Scientist: The target is a eumetazoan dynein light chain: MADEEAGKEGEKKIVHVYPLVKHTDMNEEMRIEAIELSITACEKYSSNYEHAAKIIKENMDKKFGIYWHVVVGEGFGFEVSYETENILYLFFAGNLAIVLWKCS

The starting antibody Fv, numbered sequentially along each chain, is: VH: EVQLQQSGPELVKPGASVKISCKASGYTSKSDITNWVKQSHGKNLEWIGLILPYLGSTRYNQKFKGKATLTVDKSSRTAYMELLSLTSEDSAVYYCARGTIENPKFDVWGAGTTVTVSS VL: DIQMTQTTSSLSASLGDRVTISCRASQDINNALHWYQQKPDGTVNLLIFYASNLQSGVPSRFSGSGSGTDYSLTISNLEQEDIATYFCQQAFVRPPTFGGGTKLEIK

Folding the sequences together gives this model.
């Protein structure tokens, strides 16, 4: 009974993770777009963090100007210099963290 | 203080469709998300989907794709859910609930809309 | 989908009691667990989010605990207004899913 569901779930990718914003100083409009982009990229590329990061960066560069940087991963610390009002640190309820910032 | 006002009860025939509404009043923001939840038999809660009005994006529980359609009228701050091809299994109370894109907990709920599909 | 189980469907207690309602997930949900209260008139309120955080405006007699797959809602000093059905919800992956509810009655 339960194995039948667990077996099927074990073969499915984890697609939809609820975000928790750990830190941001972005304005409201940038924040909403950056968060939605991050969710969408991680849903689509849930098994490839590097590709998710690339998609997030490319779209942020296109929409908000160049020199965005993106890290997607688990179990890391970070410290970066960034242009004020251009950082977002997300933690999905699982173990996945996303940091994006702008710095030339 | 956000409040969600849902449309009144609906009595409908099998095979018909129904569109129920959820109007936000009070302070709202562009980050607000409207979630829809079905409660069957006064017990079982099931998430149907969500809509983020600012970007027009929607997400659906796979179970409800083809059954429910979520839309919004931004000017009136009103979210809508249309239920198609109604059967007795669709008889339930339907809630709208607010979260935000930054914090997706459902912190404000509407009063619920009872849909009764009569045979 | 992650299955959420509330083994106790109904619970009776006296005013002033401490009650604990349990919720178990079919897999580790890393504290992505919310608790909701549904009053008899259908009104739904968020009580606890992310396992242990008390929602603004909720009395401090409500608390949440747990981790991994096992979570609990505790109500201390039970009051008449606490007559309700309590639902847990996982917010780890979509679709978010709910437990079957625990109906609390005051005897």
């Amino acid at each position: 009974m339960a194995d039948e569901e667990a077996g099927k779930e074990g073969e499915k990718k984890i697609v939809h993770v609820y975000p928790l914003v750990k830190h941001t100083d972005m304005n409201e409009e940038m924040r909403i777009e950056a968060i939605e982009l991050s969710i969408t990229a991680c849903e689509k590329y849930s098994s490839n963090y590097e590709h998710a990061a690339k998609i997030i960066k490319e779209n942020m560069d296109k929409k908000f100007g160049i020199y965005w940087h993106v890290v997607v991963g688990e179990g890391f610390g970070f410290e970066v210099s960034y242009e004020t009002e251009n950082i977002l640190y997300l933690f999905f309820a699982g173990n996945l963290a996303i940091v994006l910032w702008k710095c030339s | 203080e956000v409040q969600l006002q849902q449309s009144g009860p609906e009595l409908v025939k099998p095979g018909a469709s129904v569109k129920i509404s959820c109007k936000a009043s009070g302070y709202t923001s562009k980050s607000d998300i409207t979630n829809w939840v079905k409660q069957s038999h006064g017990k079982n809660l099931e998430w149907i989907g969500l809509i983020l009005p600012y970007l027009g994006s929607t997400r659906y529980n796979q179970k409800f794709k083809g059954k429910a359609t979520l839309t919004v009228d931004k000017s009136s701050r009103t979210a809508y859910m249309e239920l198609l091809s109604l059967t007795s299994e669709d008889s339930a109370v339907y809630y709208c609930a607010r979260g935000t894109i930054e914090n997706p907990k459902f912190d404000v709920w509407g009063a619920g809309t009872t849909v009764t599909v009569s045979s | 989908d992650i299955q959420m189980t509330q083994t106790t469907s109904s619970l009776s207690a006296s005013l002033g009691d401490r009650v604990t309602i349990s919720c178990r997930a079919s897999q580790d949900i890393n504290n992505a667990l919310h608790w909701y209260q549904q009053k008899p008139d259908g009104t739904v309120n968020l009580l606890i989010f992310y396992a242990s955080n008390l929602q603004s405006g909720v009395p401090s007699r409500f608390s949440g605990s747990g981790s991994g797959t096992d979570y609990s809602l505790t109500i201390s000093n039970l009051e008449q207004e606490d007559i309700a059905t309590y639902f847990c919800q996982q917010a780890f992956v979509r679709p978010p899913t709910f437990g079957g509810g625990t109906k609390l009655e005051i005897k």

Colleague: All structures and binding effects here are model predictions, not laboratory measurements.

Scientist: What does heavy Y54R do?

Colleague: It is expected to hurt badly. Heavy Tyr54, in CDR-H2, lies against the target's helical Glu29 and Ile32, and with arginine no reliable complex emerges. A positive charge might seem to suit the glutamate, but the ring's broad surface probably matters more.

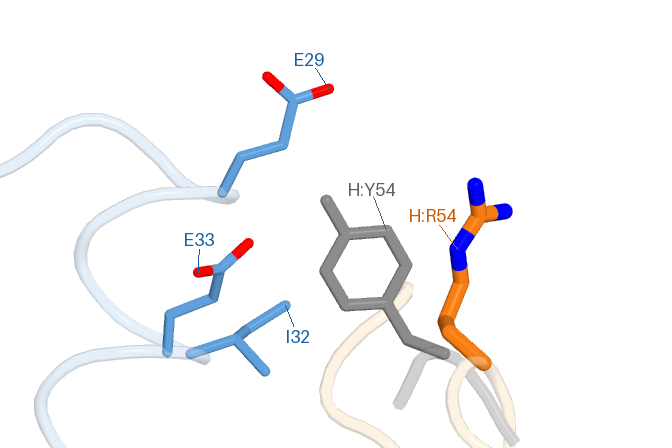
Heavy Y54R overlaid on the earlier pose near target Glu29, Ile32 and Glu33, with the old side chain gray, the new orange and target residues blue. Throughout, dashed lines are the polar contacts of just the one model drawn; only those that persist from model to model count as bonds in the text.

Scientist: How about heavy S57W with light Q27D, Y50F and F92T?

Colleague: That mutant is expected to help and becomes the incumbent. Heavy Trp57 keeps serine's hydrogen bond to target Glu36 and adds packing against Glu36 and Ile39. Light Asp27 now grazes target Ile14, and light Phe50 settles against target Leu20. Light Thr92 trades contact with target Ala93 for packing on His16 and a backbone hydrogen bond with Val17. No single swap can take the credit.

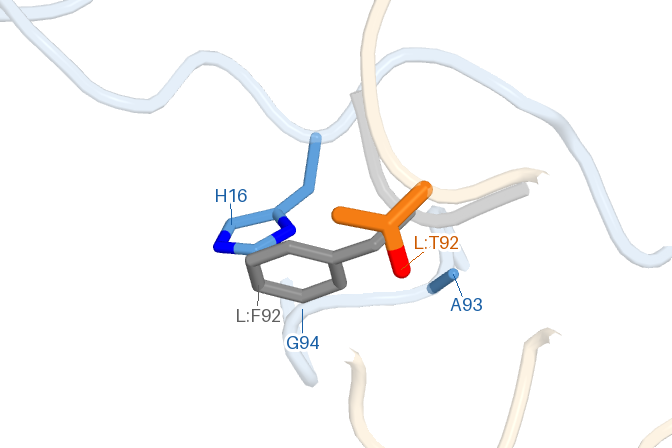
Light F92T beside target His16, Ala93 and Gly94.

Scientist: And light I29A with light A91P?

Colleague: The pair is expected to hurt. Light position 29 has no stable target contact either way, and light 91 still only brushes target Tyr18. The pose moves, bringing heavy Leu50 against target Tyr18 and light Arg94 against target Val15, without a net benefit.

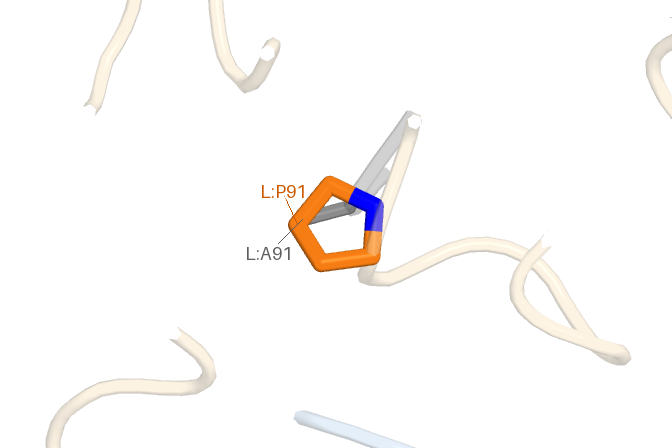
Light A91P, with the old binder overlaid on the new pose and no target residue close enough to draw.

Scientist: What about light A91P alone?

Colleague: It too is expected to hurt. Both residues only skim target Tyr18, so the contacts offer no explanation. Proline may constrain CDR-L3 awkwardly in this setting.

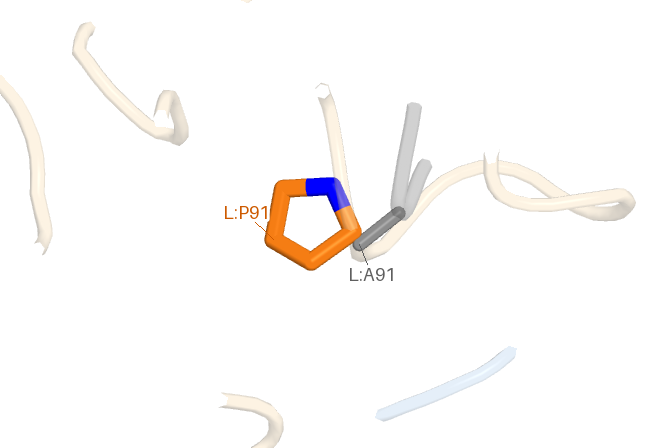
Light A91P, with no target residue close enough to draw.

Scientist: Take heavy Y54N and I101L with light N30T and A91V.

Colleague: Together they are expected to hurt severely, leaving no trustworthy pose. Heavy Tyr54 loses its ring, and heavy Ile101, which sits against target Ile32, Ile35 and Glu36, changes its branching. The two light positions have only marginal contacts in the incumbent, so the heavy swaps are likelier, though unproven, causes.

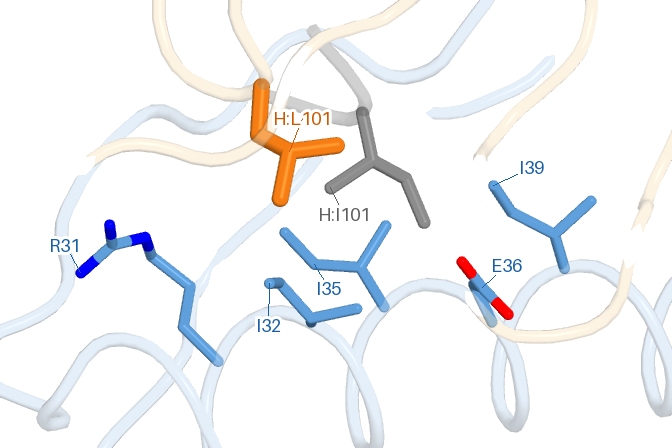
Heavy I101L near target Ile32, Ile35 and Glu36.

Scientist: What happens with light I29A by itself?

Colleague: It is expected to hurt, although neither side chain holds a target contact. Perhaps isoleucine supports CDR-L1 from within, and alanine leaves a cavity.

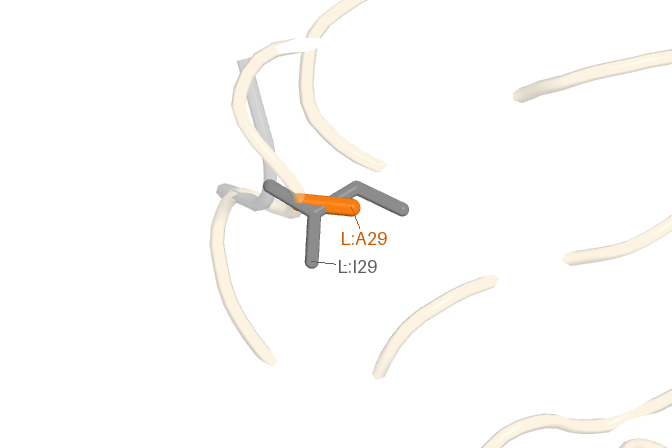
Light I29A, with the old binder overlaid on the new pose and no target residue close enough to draw.

Scientist: How do heavy K30E, Y54D and W57Q fare with light D27V?

Colleague: They are expected to hurt badly, and the model cannot place the antibody with confidence. In the incumbent, heavy Lys30 touches target Glu28 and forms a salt bridge with Glu29. Two new negative charges near those glutamates plausibly cause repulsion. The rings of heavy Tyr54 and Trp57 also go, along with the light aspartate near target Ile14, so the causes are entangled.

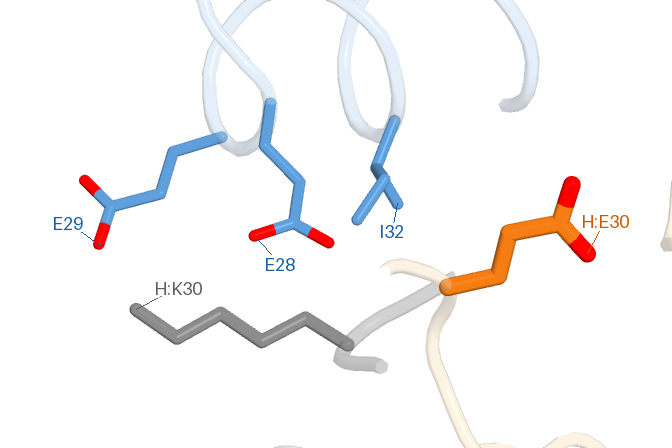
Heavy K30E overlaid on the earlier pose near target Glu28, Glu29 and Ile32.

Scientist: And heavy P104T with light I29Y?

Colleague: This mutant is expected to hurt greatly. Light Tyr29 newly reaches target Gly94 and Asn95, hydrogen bonding to the latter. But heavy Pro104 rests on target Tyr18 and Pro19, whereas threonine hardly reaches Tyr18, and the pose shifts. Either swap could be responsible, and new contacts alone do not make a better design.

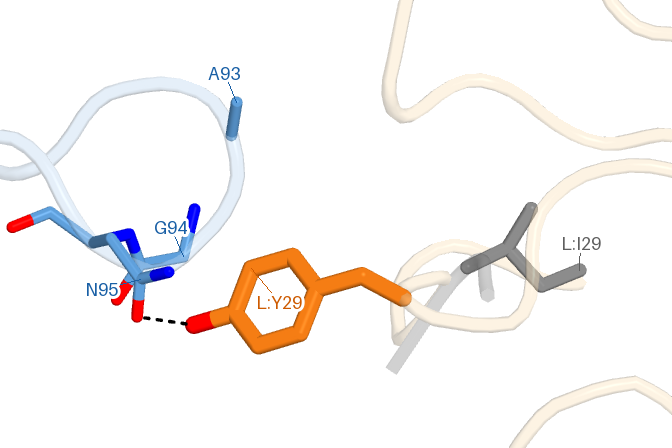
Light I29Y near target Ala93, Gly94 and Asn95, with the old binder overlaid on the new pose.

Scientist: What of light I29A with light R94Y?

Colleague: The combination is expected to hurt. Light Tyr94 gives up arginine's salt bridge with target Glu43 for packing on Val17 and Tyr18 and a backbone hydrogen bond with His16. As the pose moves, light Val93 meets target His16 and heavy Arg59 loses its hydrogen bond to target Thr40. Light Ala29 still makes no steady contact, but it is unfavorable alone, which obscures tyrosine's effect.

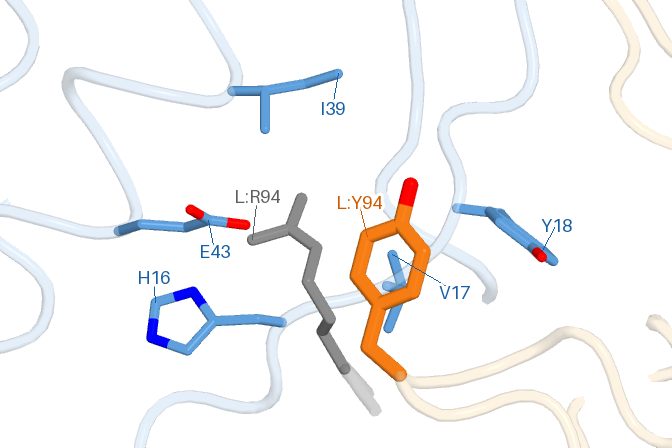
Light R94Y near target His16, Val17, Tyr18 and Glu43.

Scientist: What does heavy R59H do?

Colleague: It is expected to hurt badly. Heavy Arg59 hydrogen bonds to target Thr40 and forms a salt bridge with Glu43, while histidine yields no dependable pose. Being shorter and mostly neutral, it probably lacks the reach and charge this acidic helix favors.

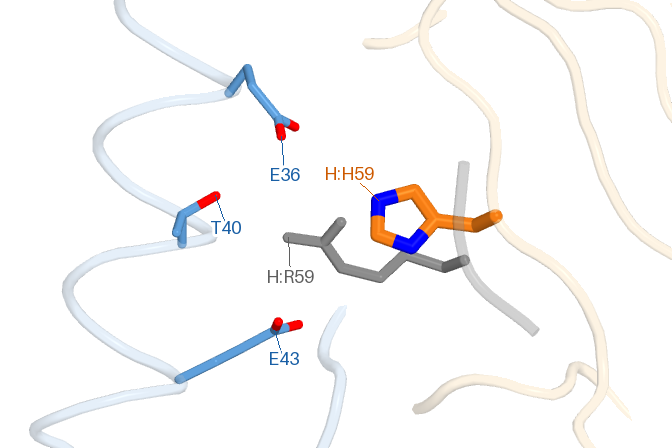
Heavy R59H near target Glu36, Thr40 and Glu43.

Scientist: Consider light A91P with light V93A.

Colleague: These are expected to help, and both enter the incumbent. Light Pro91 still only brushes target Tyr18, but light 93 moves from target Val15 to His16, and light Thr92 gains packing on target Tyr18 and Ala93. Since proline alone is unfavorable, the smaller alanine seems to make the difference, perhaps by letting the loop settle. Whether it needs the proline is unknown.

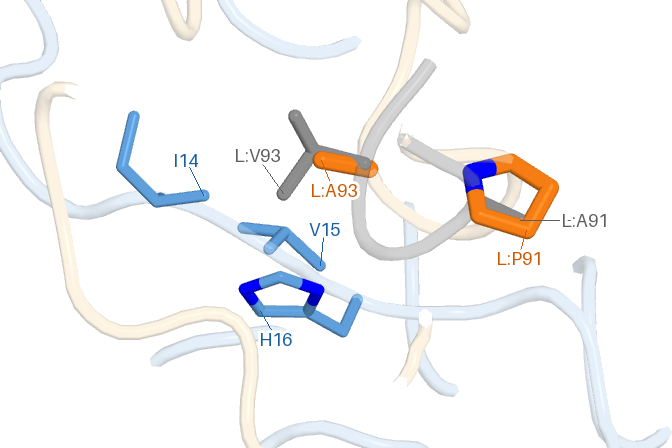
Light V93A and A91P near target Ile14, Val15 and His16.

Scientist: And light R94Y on this background?

Colleague: Here it is expected to help, so the incumbent takes it. Light Tyr94 rests on target Val17, replacing arginine's hydrogen bond to Tyr18 and salt bridge with Glu43. Other contacts also lapse: heavy Arg59 with target Thr40, heavy Glu102 with target Val21, and light Thr92 with target Tyr18. The contacts explain the gain poorly, though a ring may suit the nonpolar valine while heavy Arg59 still pairs with Glu43.

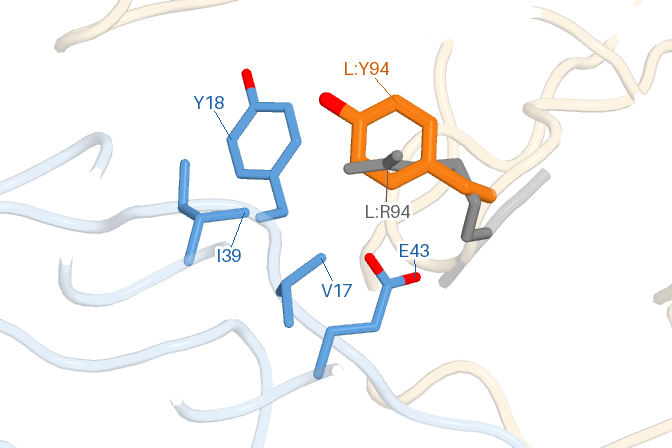
Light R94Y near target Val17, Tyr18, Ile39 and Glu43.

Scientist: How about heavy K30W, Y54M and K105W with light T92S?

Colleague: That set is expected to hurt severely, with no credible complex. Heavy Lys30 now only grazes the target, but the other positions are well engaged. Heavy Tyr54 covers target Glu29 and Ile32, heavy Lys105's backbone hydrogen bonds to target Tyr18, and light Thr92 holds target His16 and Val17. The loss cannot be pinned on one swap.

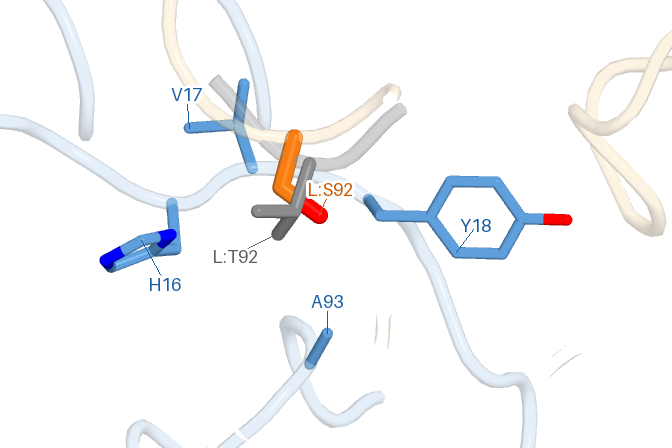
Light T92S overlaid on the earlier pose near target His16, Val17 and Tyr18.

Scientist: What if light T92F restores the original residue?

Colleague: The reversal is expected to hurt greatly. Phenylalanine lies against target Ala93 and Gly94, abandoning threonine's hydrogen bonds with His16 and Val17. The pose shifts: heavy Asn35 and Leu50 gain target Tyr18 and light Tyr94 gains target Val15, but heavy Tyr54, Trp57 and Glu102 each lose a helix contact. A small polar residue seems to keep both chains aligned.

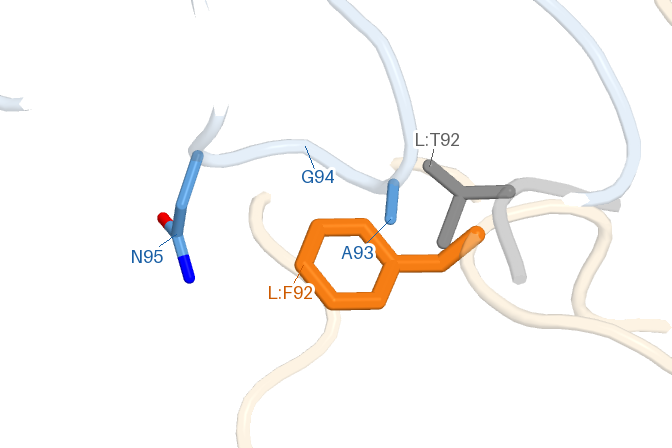
Light T92F near target Ala93, Gly94 and Asn95, with the old binder overlaid on the new pose.

Scientist: And light F50L?

Colleague: It is expected to hurt badly. Light Phe50, in CDR-L2, spans target Tyr18, Leu20 and Ala93, while leucine reaches only Leu20. Heavy Leu50 picks up target Tyr18, but light Thr92 loses its hold on target His16. The ring's breadth appears to matter beyond simple hydrophobicity.

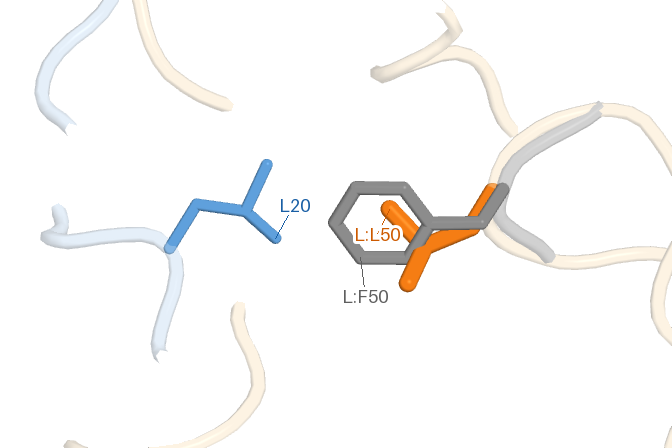
Light F50L beside target Leu20, with the old binder overlaid on the new pose.

Scientist: What about heavy W57Y, E102D and K105L with light P91F?

Colleague: The mutant is expected to hurt substantially. Heavy Tyr57 still touches target Glu36 but loses the hydrogen bond and the Ile39 contact. The shorter heavy Asp102 keeps the salt bridge with target Arg31 but no longer packs on Arg31 or Ile35. Heavy Leu105 loses target Tyr18, and light Phe91 only skims it where proline now packs. Contacts with target Pro19 and Ile14 also vanish, so the damage may be cumulative.

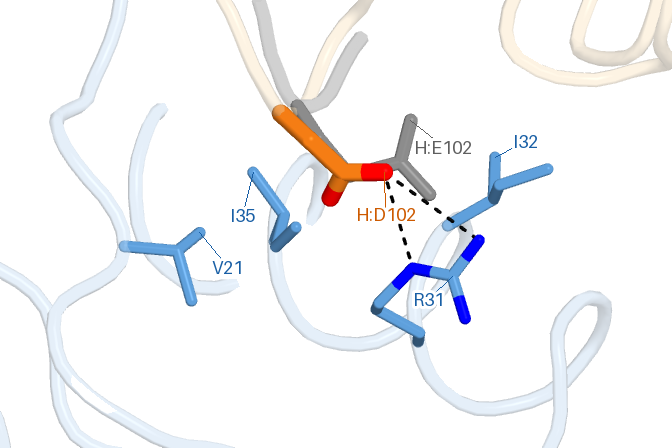
Heavy E102D near target Val21, Arg31, Ile32 and Ile35.

Scientist: What does heavy S31I do?

Colleague: It is expected to hurt badly, leaving the pose unresolved. Heavy Ser31, in CDR-H1, sits against target Ile32. Another isoleucine looks like a natural partner, but there is probably too little room.

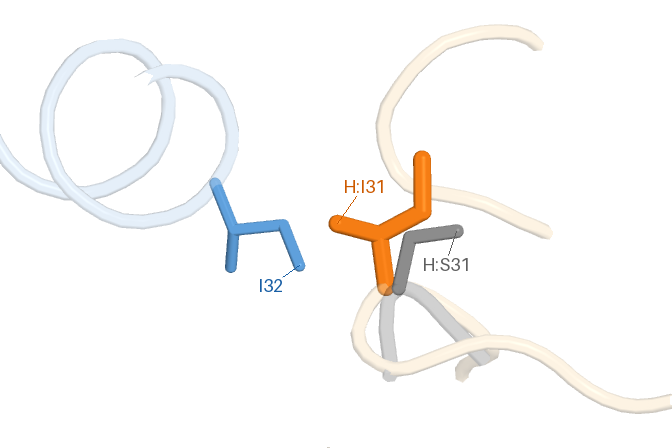
Heavy S31I overlaid on the earlier pose beside target Ile32.

Scientist: Which design comes out best?

Colleague: The one carrying heavy S57W and light Q27D, Y50F, A91P, F92T, V93A and R94Y. It is predicted to be far better than the start, with a confidently modelled interface.

Its sequence is: VH: EVQLQQSGPELVKPGASVKISCKASGYTSKSDITNWVKQSHGKNLEWIGLILPYLGWTRYNQKFKGKATLTVDKSSRTAYMELLSLTSEDSAVYYCARGTIENPKFDVWGAGTTVTVSS VL: DIQMTQTTSSLSASLGDRVTISCRASDDINNALHWYQQKPDGTVNLLIFFASNLQSGVPSRFSGSGSGTDYSLTISNLEQEDIATYFCQQPTAYPPTFGGGTKLEIK

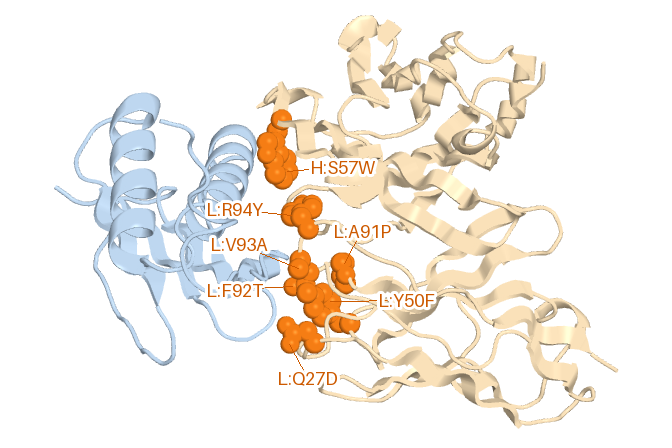
The final complex, with the target pale blue, the binder pale orange and side chains that differ from the start as orange spheres.

Scientist: So what does this target want?

Colleague: Along the target helix from Glu29 to Glu43, the predictions favor a small residue at heavy 31, a tyrosine ring at heavy 54 and a long positive arginine at heavy 59. Heavy Leu55, Trp57 and Ile101 supply packing and heavy Glu102 pairs with target Arg31, though their individual contributions are not isolated.

Around target His16 to Leu20, they favor aromatics at light 50 and 94 and a small, hydrogen-bonding threonine at light 92, with heavy Pro104 and Lys105 holding target Tyr18. Proline at light 91 is favored only alongside alanine at light 93.

They argue against bulk at heavy 31 or light 92, removing the rings at heavy 54 or light 50, replacing heavy Arg59 with histidine, and trimming light Ile29, even though it has no steady contact with the target.